# Variants of an antibody Fv against a FeoA-like domain

The target is a ferrous iron transporter FeoA-like domain-containing protein, with the sequence: MIKTLDNLKQGENGVISAFKGKGEVRKHLMEMGLVRGSDIKVERVAPLGDPIEVKIKGYSLSLRKEDAKKIEIEIA

The starting binder is an antibody Fv with a heavy chain (HC) and a light chain (LC): VH: QVQLVQSGAEVKKPGASVKVSCKASGYTFTGHYMHWVRQAPGQGLEWIGWIKPASGLTYYNQKFKNRVTMTRDTSTSTAYMELSRLRSEDTAVYYCAREVLIKPTYSYALDIWGQGTTLTVSS VL: DIQMTQSPSSLSASVGDRVTITCKASQSLGDDDNNYLNWYQQKPGKAPKLLIYANSNLESGVPSRFSGSGSGTDFTLTISPVQAEDFATYYCQQNYGSAWTFGAGTKLELK

Computed backbone of the complex, before any changes:
Amino acid sequence: MIKTLDNLKQGENGVISAFKGKGEVRKHLMEMGLVRGSDIKVERVAPLGDPIEVKIKGYSLSLRKEDAKKIEIEIA
Amino acid sequence: QVQLVQSGAEVKKPGASVKVSCKASGYTFTGHYMHWVRQAPGQGLEWIGWIKPASGLTYYNQKFKNRVTMTRDTSTSTAYMELSRLRSEDTAVYYCAREVLIKPTYSYALDIWGQGTTLTVSS
Amino acid sequence: DIQMTQSPSSLSASVGDRVTITCKASQSLGDDDNNYLNWYQQKPGKAPKLLIYANSNLESGVPSRFSGSGSGTDFTLTISPVQAEDFATYYCQQNYGSAWTFGAGTKLELK
């Protein structure tokens, strides 16, 4: 099923199926591997749900919740 | 020269299955997603889904999810689409199409298309 | 899924005319970059051909008489001046979400 990244719980993983972002932030995140078909795992969610730390392409990345809302994930 | 060559026309009865092939050449097959799109006679384009050739990962239009299977063989650079439990409304031309990620805009498009495979489903 | 409504369904034009084809999305495809809207040209008996990507960028080999514009939900393809070889059906296509959708097409007929 499809969820946005901000709705994944700590420890959940899946595959990116869409990225709805815009501008230089989108470009930068895609260059870091947030593209369709990338495996992604939520490693930590801060107490207020923002930021969200993910593992992608072998490294950790901290995302704002507003950016995570724009990333669709297919859950296995 | 980048090229997608599809298998020949098929005639099937309702309830049967069909498997269409799409052989890629002139580019790194595993470097691009492959999409399948169909077009019923006199109608518009309908997206079926995509496959990531490097891993075999797929994503299907929900309309087809229970009847379509996309696969590939990386050793022959060939993508496949199988559609089961055929109905007369599945009569269409089926296209494979290569996806490209266009770097300046970081946008996706279907830049190279196969010639199409005509499927006729009739009793 | 995002529905794409094209209009008109068909139109006729003479060589030299300016033609505008519209495409409306059922929800916004983003506010600024419009990176999620493409246009394809299909001639009878042929596969579709990528014409414009990311709203306004011409694919290699596409003449400058084609242009795309718009944002949000409203997009246009303009052909000016129309040439005889532009007889074809034109499709818009969105990939903003995980499911891709095409418009129903606009058939351009030359008078």

The site spans a target helix carrying Arg26, Lys27, Met30 and Glu31, loops around Lys20 and Arg36, and a strand surface that includes Ile2, Val15, Ser17, Glu72 and Glu74. In the starting design, CDR-H3 lies against the helix and reaches Arg36, which CDR-H1 and CDR-H2 also touch. CDR-L1 meets the Lys20 loop and Arg26, while CDR-H2 and CDR-L3 cover the strands.

Binder residues are marked HC or LC, and unmarked residues belong to the target. Numbering is sequential along each chain and follows no antibody scheme. All structures and binding outcomes here come from computation, not measurement.

(1) For HC T105V, the model expects binding to rise above that of the starting design. In CDR-H3, HC Thr105 only grazes Arg26, whereas HC Val105 hydrogen-bonds to it through the binder backbone. Valine has a methyl in place of threonine's hydroxyl, so the benefit may come from how the loop sits. Nearby, HC Tyr106 loses its hydrogen bond to Glu31. This variant becomes the running best.

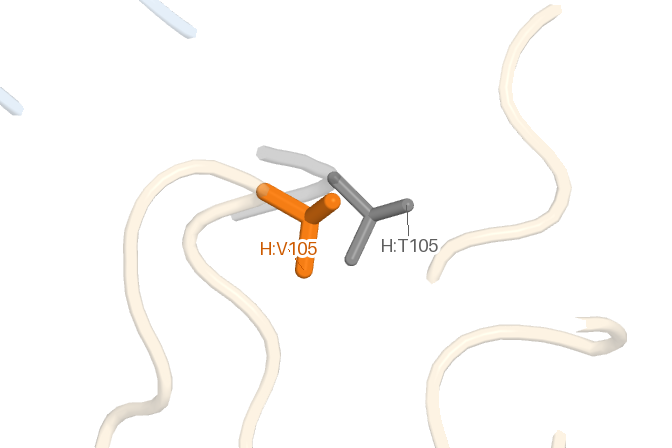
HC T105V, with the old side chain gray and the new one orange; target residues, blue in these close-ups, are too distant to be drawn here. These views use one predicted model apiece and draw its polar contacts as dashes; the description keeps to bonds found in a majority of the models.

(2) In the HC S107K variant, the predicted bond with the target is far weaker than in the running best. HC Ser107 in CDR-H3 has only marginal contact with Arg26, and with lysine the binder cannot be placed reliably. A long, positive side chain may crowd the loop or repel Arg26, but no dependable contacts confirm this. Serine stays.

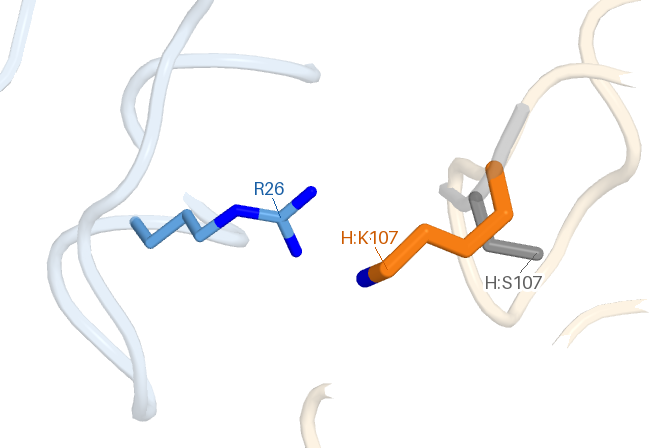
HC S107K, with target Arg26.

(3) For the binder in complex with the target, LC D32E + LC Y96G is predicted to be a strongly affinity-reducing change. Beforehand, LC Asp32 in CDR-L1 rests against Lys22, and LC Tyr96 in CDR-L3 against Lys20. The variant yields no trustworthy arrangement of the complex. Trading an aromatic ring for flexible glycine is a plausible cause, although the replacements are not tested separately. Neither is kept.

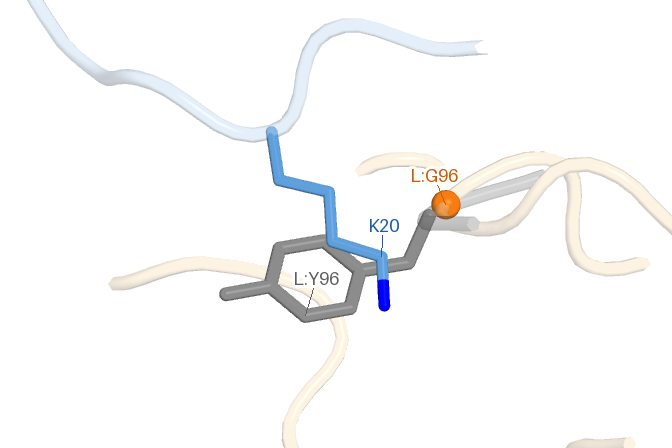
LC Y96G, with target Lys20.

(4) The prediction is that HC Y33L + LC N35S strengthens binding. In CDR-H1, HC Leu33 keeps tyrosine's packing against Arg36 and Gly37 but gives up its hydrogen bond to the Gly37 backbone. In CDR-L1, LC Ser35 lacks asparagine's steady contact with Arg26. Elsewhere, LC Trp100 comes to lie against Arg36. The smaller side chains may let the interface settle more favorably, but neither can be credited alone. Both are carried into the running best.

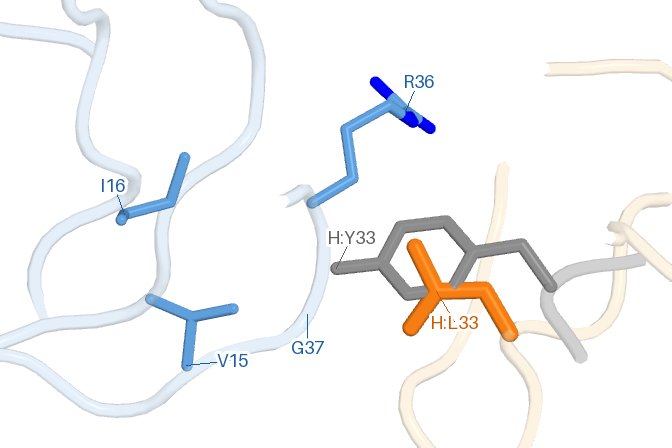
HC Y33L, with target Val15, Ile16, Arg36 and Gly37.

(5) For LC D33L + LC Y36D, the model expects binding to hold about level. In CDR-L1 of the running best, LC Asp33 forms a salt bridge with Arg26, and LC Tyr36 hydrogen-bonds to Arg26 and the backbone of Phe19 and Gly21. LC Leu33 makes no lasting contact, while LC Asp36 takes over the salt bridge without the backbone bonds. The relocated charge may offset the losses. The running best is unchanged.

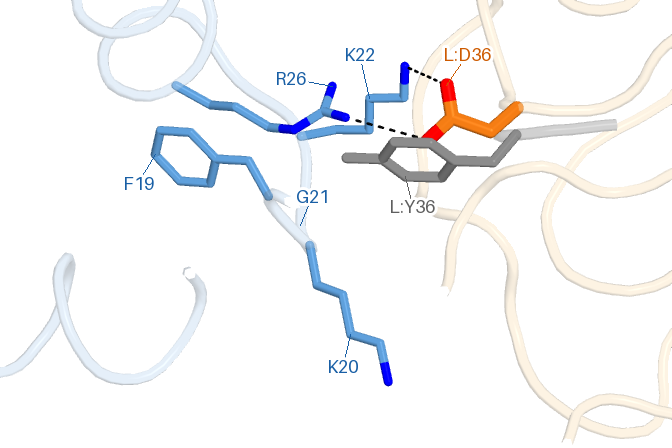
LC Y36D, with target Phe19, Lys20, Gly21, Lys22 and Arg26.

(6) In the HC Y106L variant, the modelled bond with the target is stronger than in the running best. Like tyrosine, HC Leu106 in CDR-H3 lies against Lys27 and Met30 and bonds to Arg26 through its own backbone. Contact with Glu31 disappears, and HC Trp50 gains packing against Val15. A compact aliphatic group may better fit the nonpolar patch formed by methionine and the stem of lysine. This variant becomes the running best.

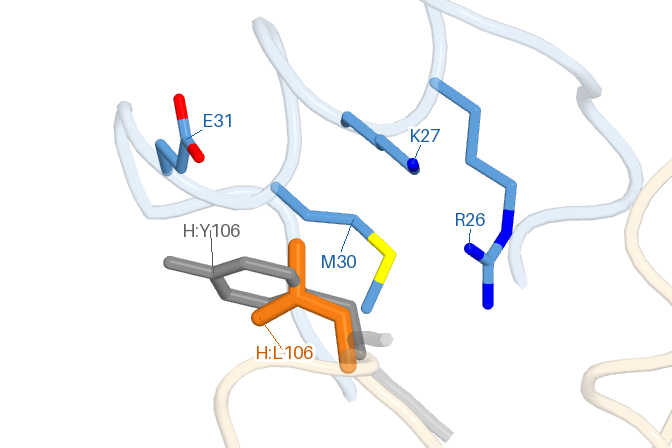
HC Y106L, with target Arg26, Lys27, Met30 and Glu31.

(7) HC K52Y is computed to be an affinity-reducing change. HC Lys52 in CDR-H2 touches Val15, hydrogen-bonds to the Gly37 backbone and forms a salt bridge with Asp39. HC Tyr52 merely leans on Gly37, and HC Leu33 loses its own contact there. A neutral ring apparently cannot substitute for an amine that serves both a carbonyl and a carboxylate. Lysine stays.

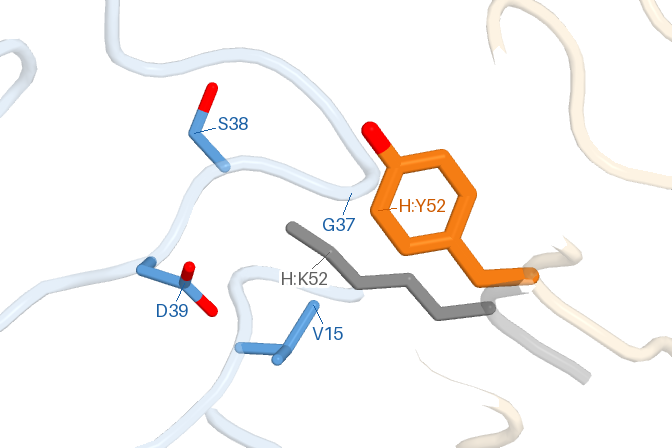
HC K52Y, with target Val15, Gly37, Ser38 and Asp39.

(8) The prediction is that HC L106D weakens binding. HC Asp106 retains the backbone hydrogen bond to Arg26 and the contact with Met30, but loses leucine's packing against Lys27 and forms no salt bridge with it. This part of the helix seems to reward nonpolar contact, and nearby Glu31 may also disfavor an acid. Leucine is retained.

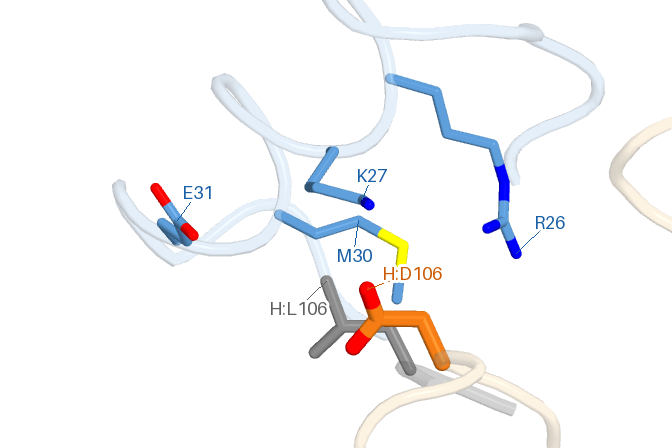
HC L106D, with target Arg26, Lys27, Met30 and Glu31.

(9) For HC Y108R, the model expects binding to fall sharply. HC Tyr108 in CDR-H3 lies against both Met30 and Arg36 and hydrogen-bonds to the Arg36 backbone. Arginine keeps the Arg36 contacts but leaves Met30, and HC Leu106 loses its hold on Arg26 and Lys27. Removing the ring probably loosens the loop from the helix, while the new positive charge may be unwelcome beside Arg36. The replacement is dropped.

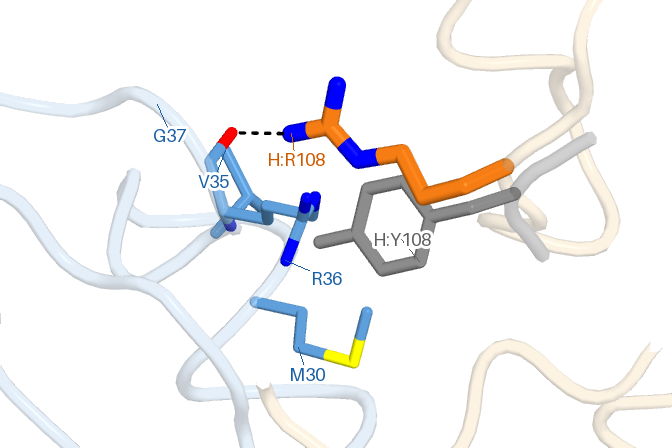
HC Y108R, with target Met30, Val35, Arg36 and Gly37.

(10) In the HC W50Y + LC Y36E variant, the predicted bond with the target is about as strong as in the running best. HC Trp50 in CDR-H2 covers Val15, Ser17 and Glu74, whereas the smaller tyrosine only skims the surface. LC Glu36 trades tyrosine's hydrogen bonds for a salt bridge with Arg26, and LC Tyr96 picks up a bond to the Gly21 backbone. These gains may balance the lost contacts. Neither replacement is carried forward.

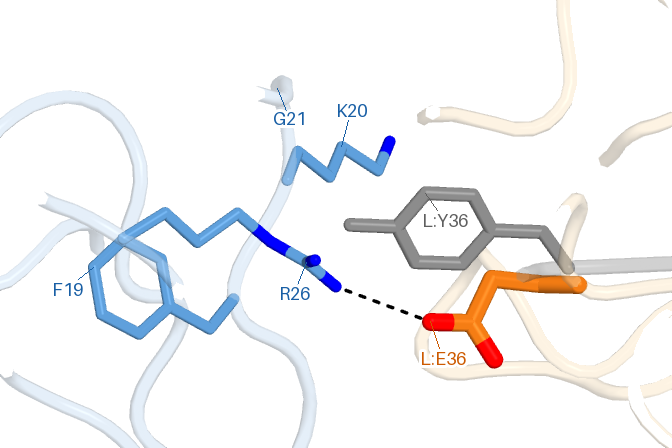
LC Y36E, with target Phe19, Lys20, Gly21 and Arg26.

(11) For the binder in complex with the target, LC S98R is predicted to be a strongly affinity-reducing change. LC Ser98 in CDR-L3 nestles against Ile2 and Ser17, hydrogen-bonds to Ser17 and Glu72, and also bonds to Glu72 through its backbone. Arginine still touches Ile2 but exchanges this network for a salt bridge with Glu72. The spot appears to need a small polar group more than a complementary charge. Serine stays.

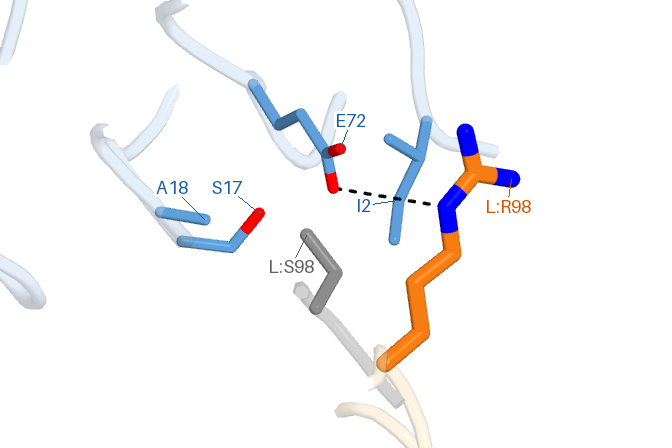
LC S98R, with target Ile2, Ser17, Ala18 and Glu72.

(12) The prediction is that LC S35W + LC W100Y leaves binding roughly unchanged. LC Ser35 scarcely reaches Arg26, and tryptophan there finds no stable partner. In CDR-L3, LC Tyr100 preserves tryptophan's packing against Arg36 and adds a hydrogen bond to it. LC Asp31 gains a salt bridge with Arg26, but CDR-H3 loses contacts along the helix, so the effects may cancel. The running best stands.

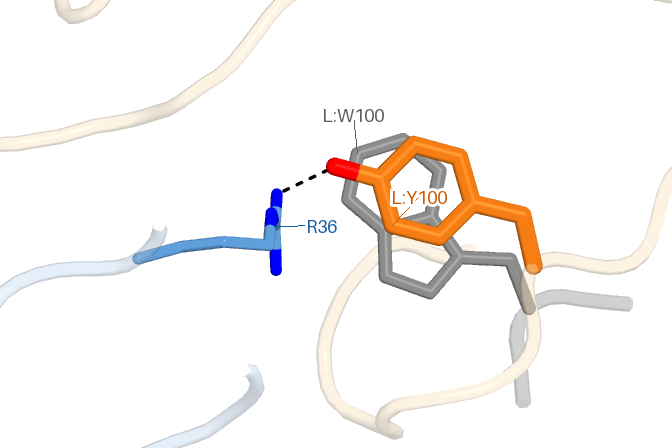
LC W100Y, with target Arg36.

(13) For LC D31Y, the model expects binding to stay about the same. LC Asp31 in CDR-L1 only brushes Lys22, and tyrosine makes no consistent contact. The position seems peripheral enough to accept either a small acid or an aromatic ring. The replacement is not adopted.

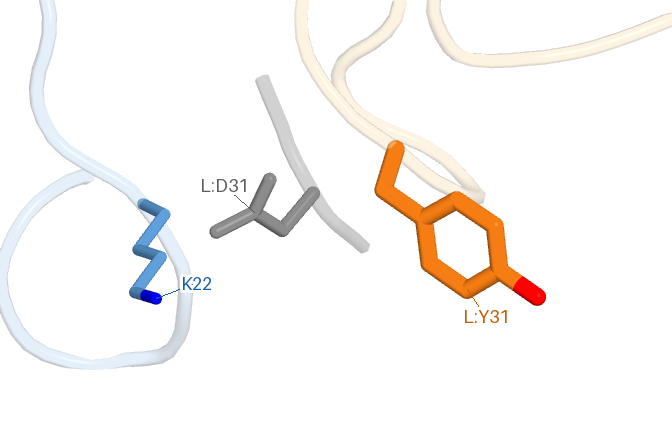
LC D31Y, with target Lys22.

(14) In the HC E99D + LC Y36W variant, the computed bond with the target is far weaker than in the running best. Beforehand, HC Glu99 in CDR-H3 forms a salt bridge with Arg36, and LC Tyr36 bonds to Phe19, Gly21 and Arg26. The variant's position on the target is too uncertain to assign contacts. Aspartate may fall short of Arg36, tryptophan may be too bulky beside the Lys20 loop, or both. Neither is kept.

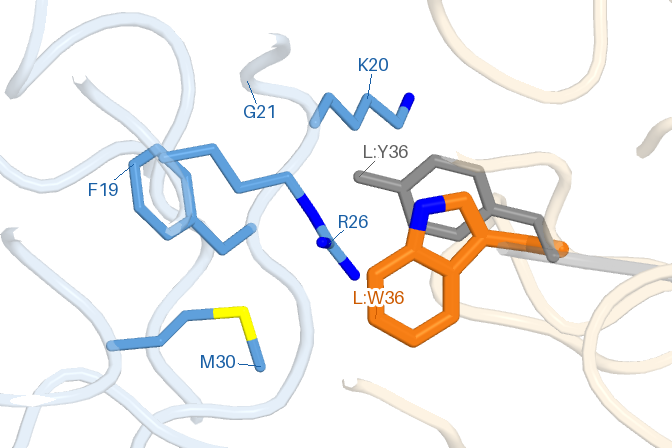
LC Y36W, with the variant laid onto the earlier design's pose beside target Phe19, Lys20, Gly21, Arg26 and Met30.

(15) LC D33S is predicted to be an approximately affinity-neutral change. The salt bridge from LC Asp33 to Arg26 is lost, and serine has no persistent contact. Neighboring LC Asp32 now meets Lys22 and hydrogen-bonds to the Gly23 backbone, which suggests that this acidic loop has alternative ways to engage the target. The running best is retained.

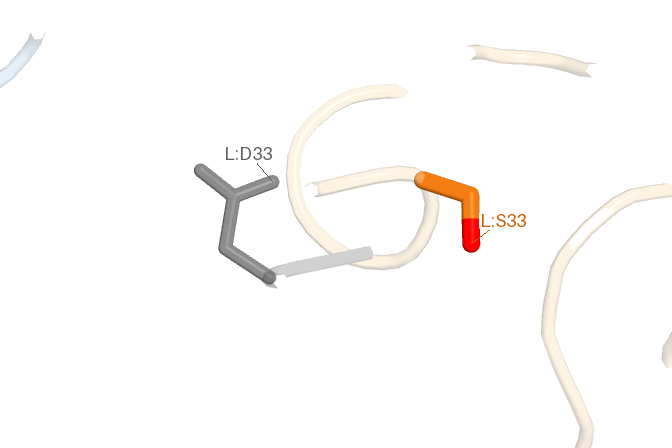
LC D33S, with the old binder laid onto the new pose and no target residue near enough to be drawn.

(16) The prediction is that HC L57N + LC S98Q greatly weakens binding. HC Leu57 in CDR-H2 rests on Val15 and Glu74; asparagine leaves Glu74 and hydrogen-bonds to Asp39 and the Gly37 backbone. LC Gln98 keeps serine's bond to Ser17 but loses those to Glu72. HC Trp50 also shifts from Val15 and Glu74 toward Arg36 and Gly37. The result fits the size limit suggested by LC S98R, although either replacement could be responsible. Both are dropped.

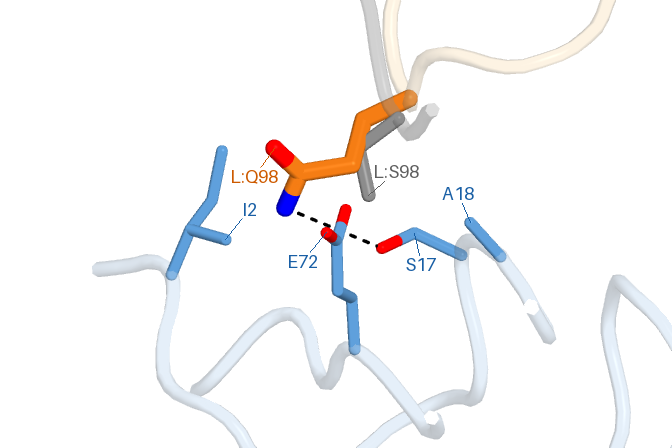
LC S98Q, with target Ile2, Ser17, Ala18 and Glu72.

The best design overall is variant 6, which carries HC Y33L + HC T105V + HC Y106L + LC N35S. It is predicted to bind far better than the start, and its interface is modelled with confidence.

Its sequence is: VH: QVQLVQSGAEVKKPGASVKVSCKASGYTFTGHLMHWVRQAPGQGLEWIGWIKPASGLTYYNQKFKNRVTMTRDTSTSTAYMELSRLRSEDTAVYYCAREVLIKPVLSYALDIWGQGTTLTVSS VL: DIQMTQSPSSLSASVGDRVTITCKASQSLGDDDNSYLNWYQQKPGKAPKLLIYANSNLESGVPSRFSGSGSGTDFTLTISPVQAEDFATYYCQQNYGSAWTFGAGTKLELK

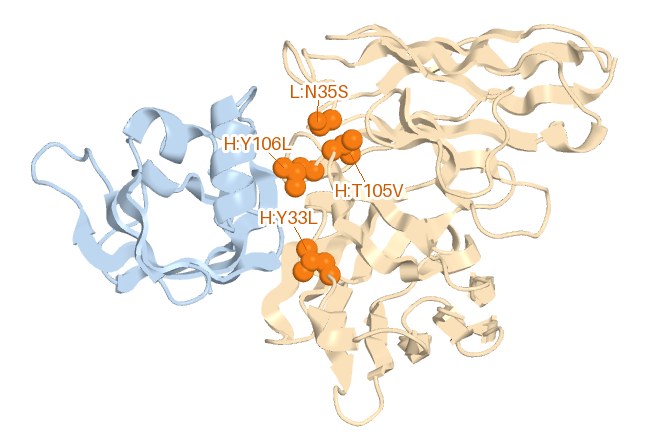
The whole final complex, with the target pale blue, the binder pale orange and the side chains that differ from the start as orange spheres.

Against this target, the predictions favor nonpolar cover for the helix: leucine at HC 106 against Lys27 and Met30, valine beside it at HC 105, and tyrosine at HC 108 spanning Met30 and Arg36. Around Arg36, the favored design pairs the charge of HC Glu99 with packing from HC Leu33 and an aromatic ring at LC 100, though these positions are varied only alongside others. On the strands, the predictions favor lysine at HC 52 for Gly37 and Asp39, and a small hydroxyl side chain at LC 98 for Ser17 and Glu72. HC Trp50 and HC Leu57 supply packing nearby, as LC Tyr96 does at Lys20.

CDR-L1 appears more permissive. LC 31, 33 and 35 accept quite different side chains, and in paired replacements an acid at LC 36 can stand in for tyrosine opposite Arg26. The predictions disfavor positive side chains at HC 107 and HC 108, aspartate at HC 106, tyrosine at HC 52 and long side chains at LC 98, along with the combinations LC D32E + LC Y96G and HC E99D + LC Y36W.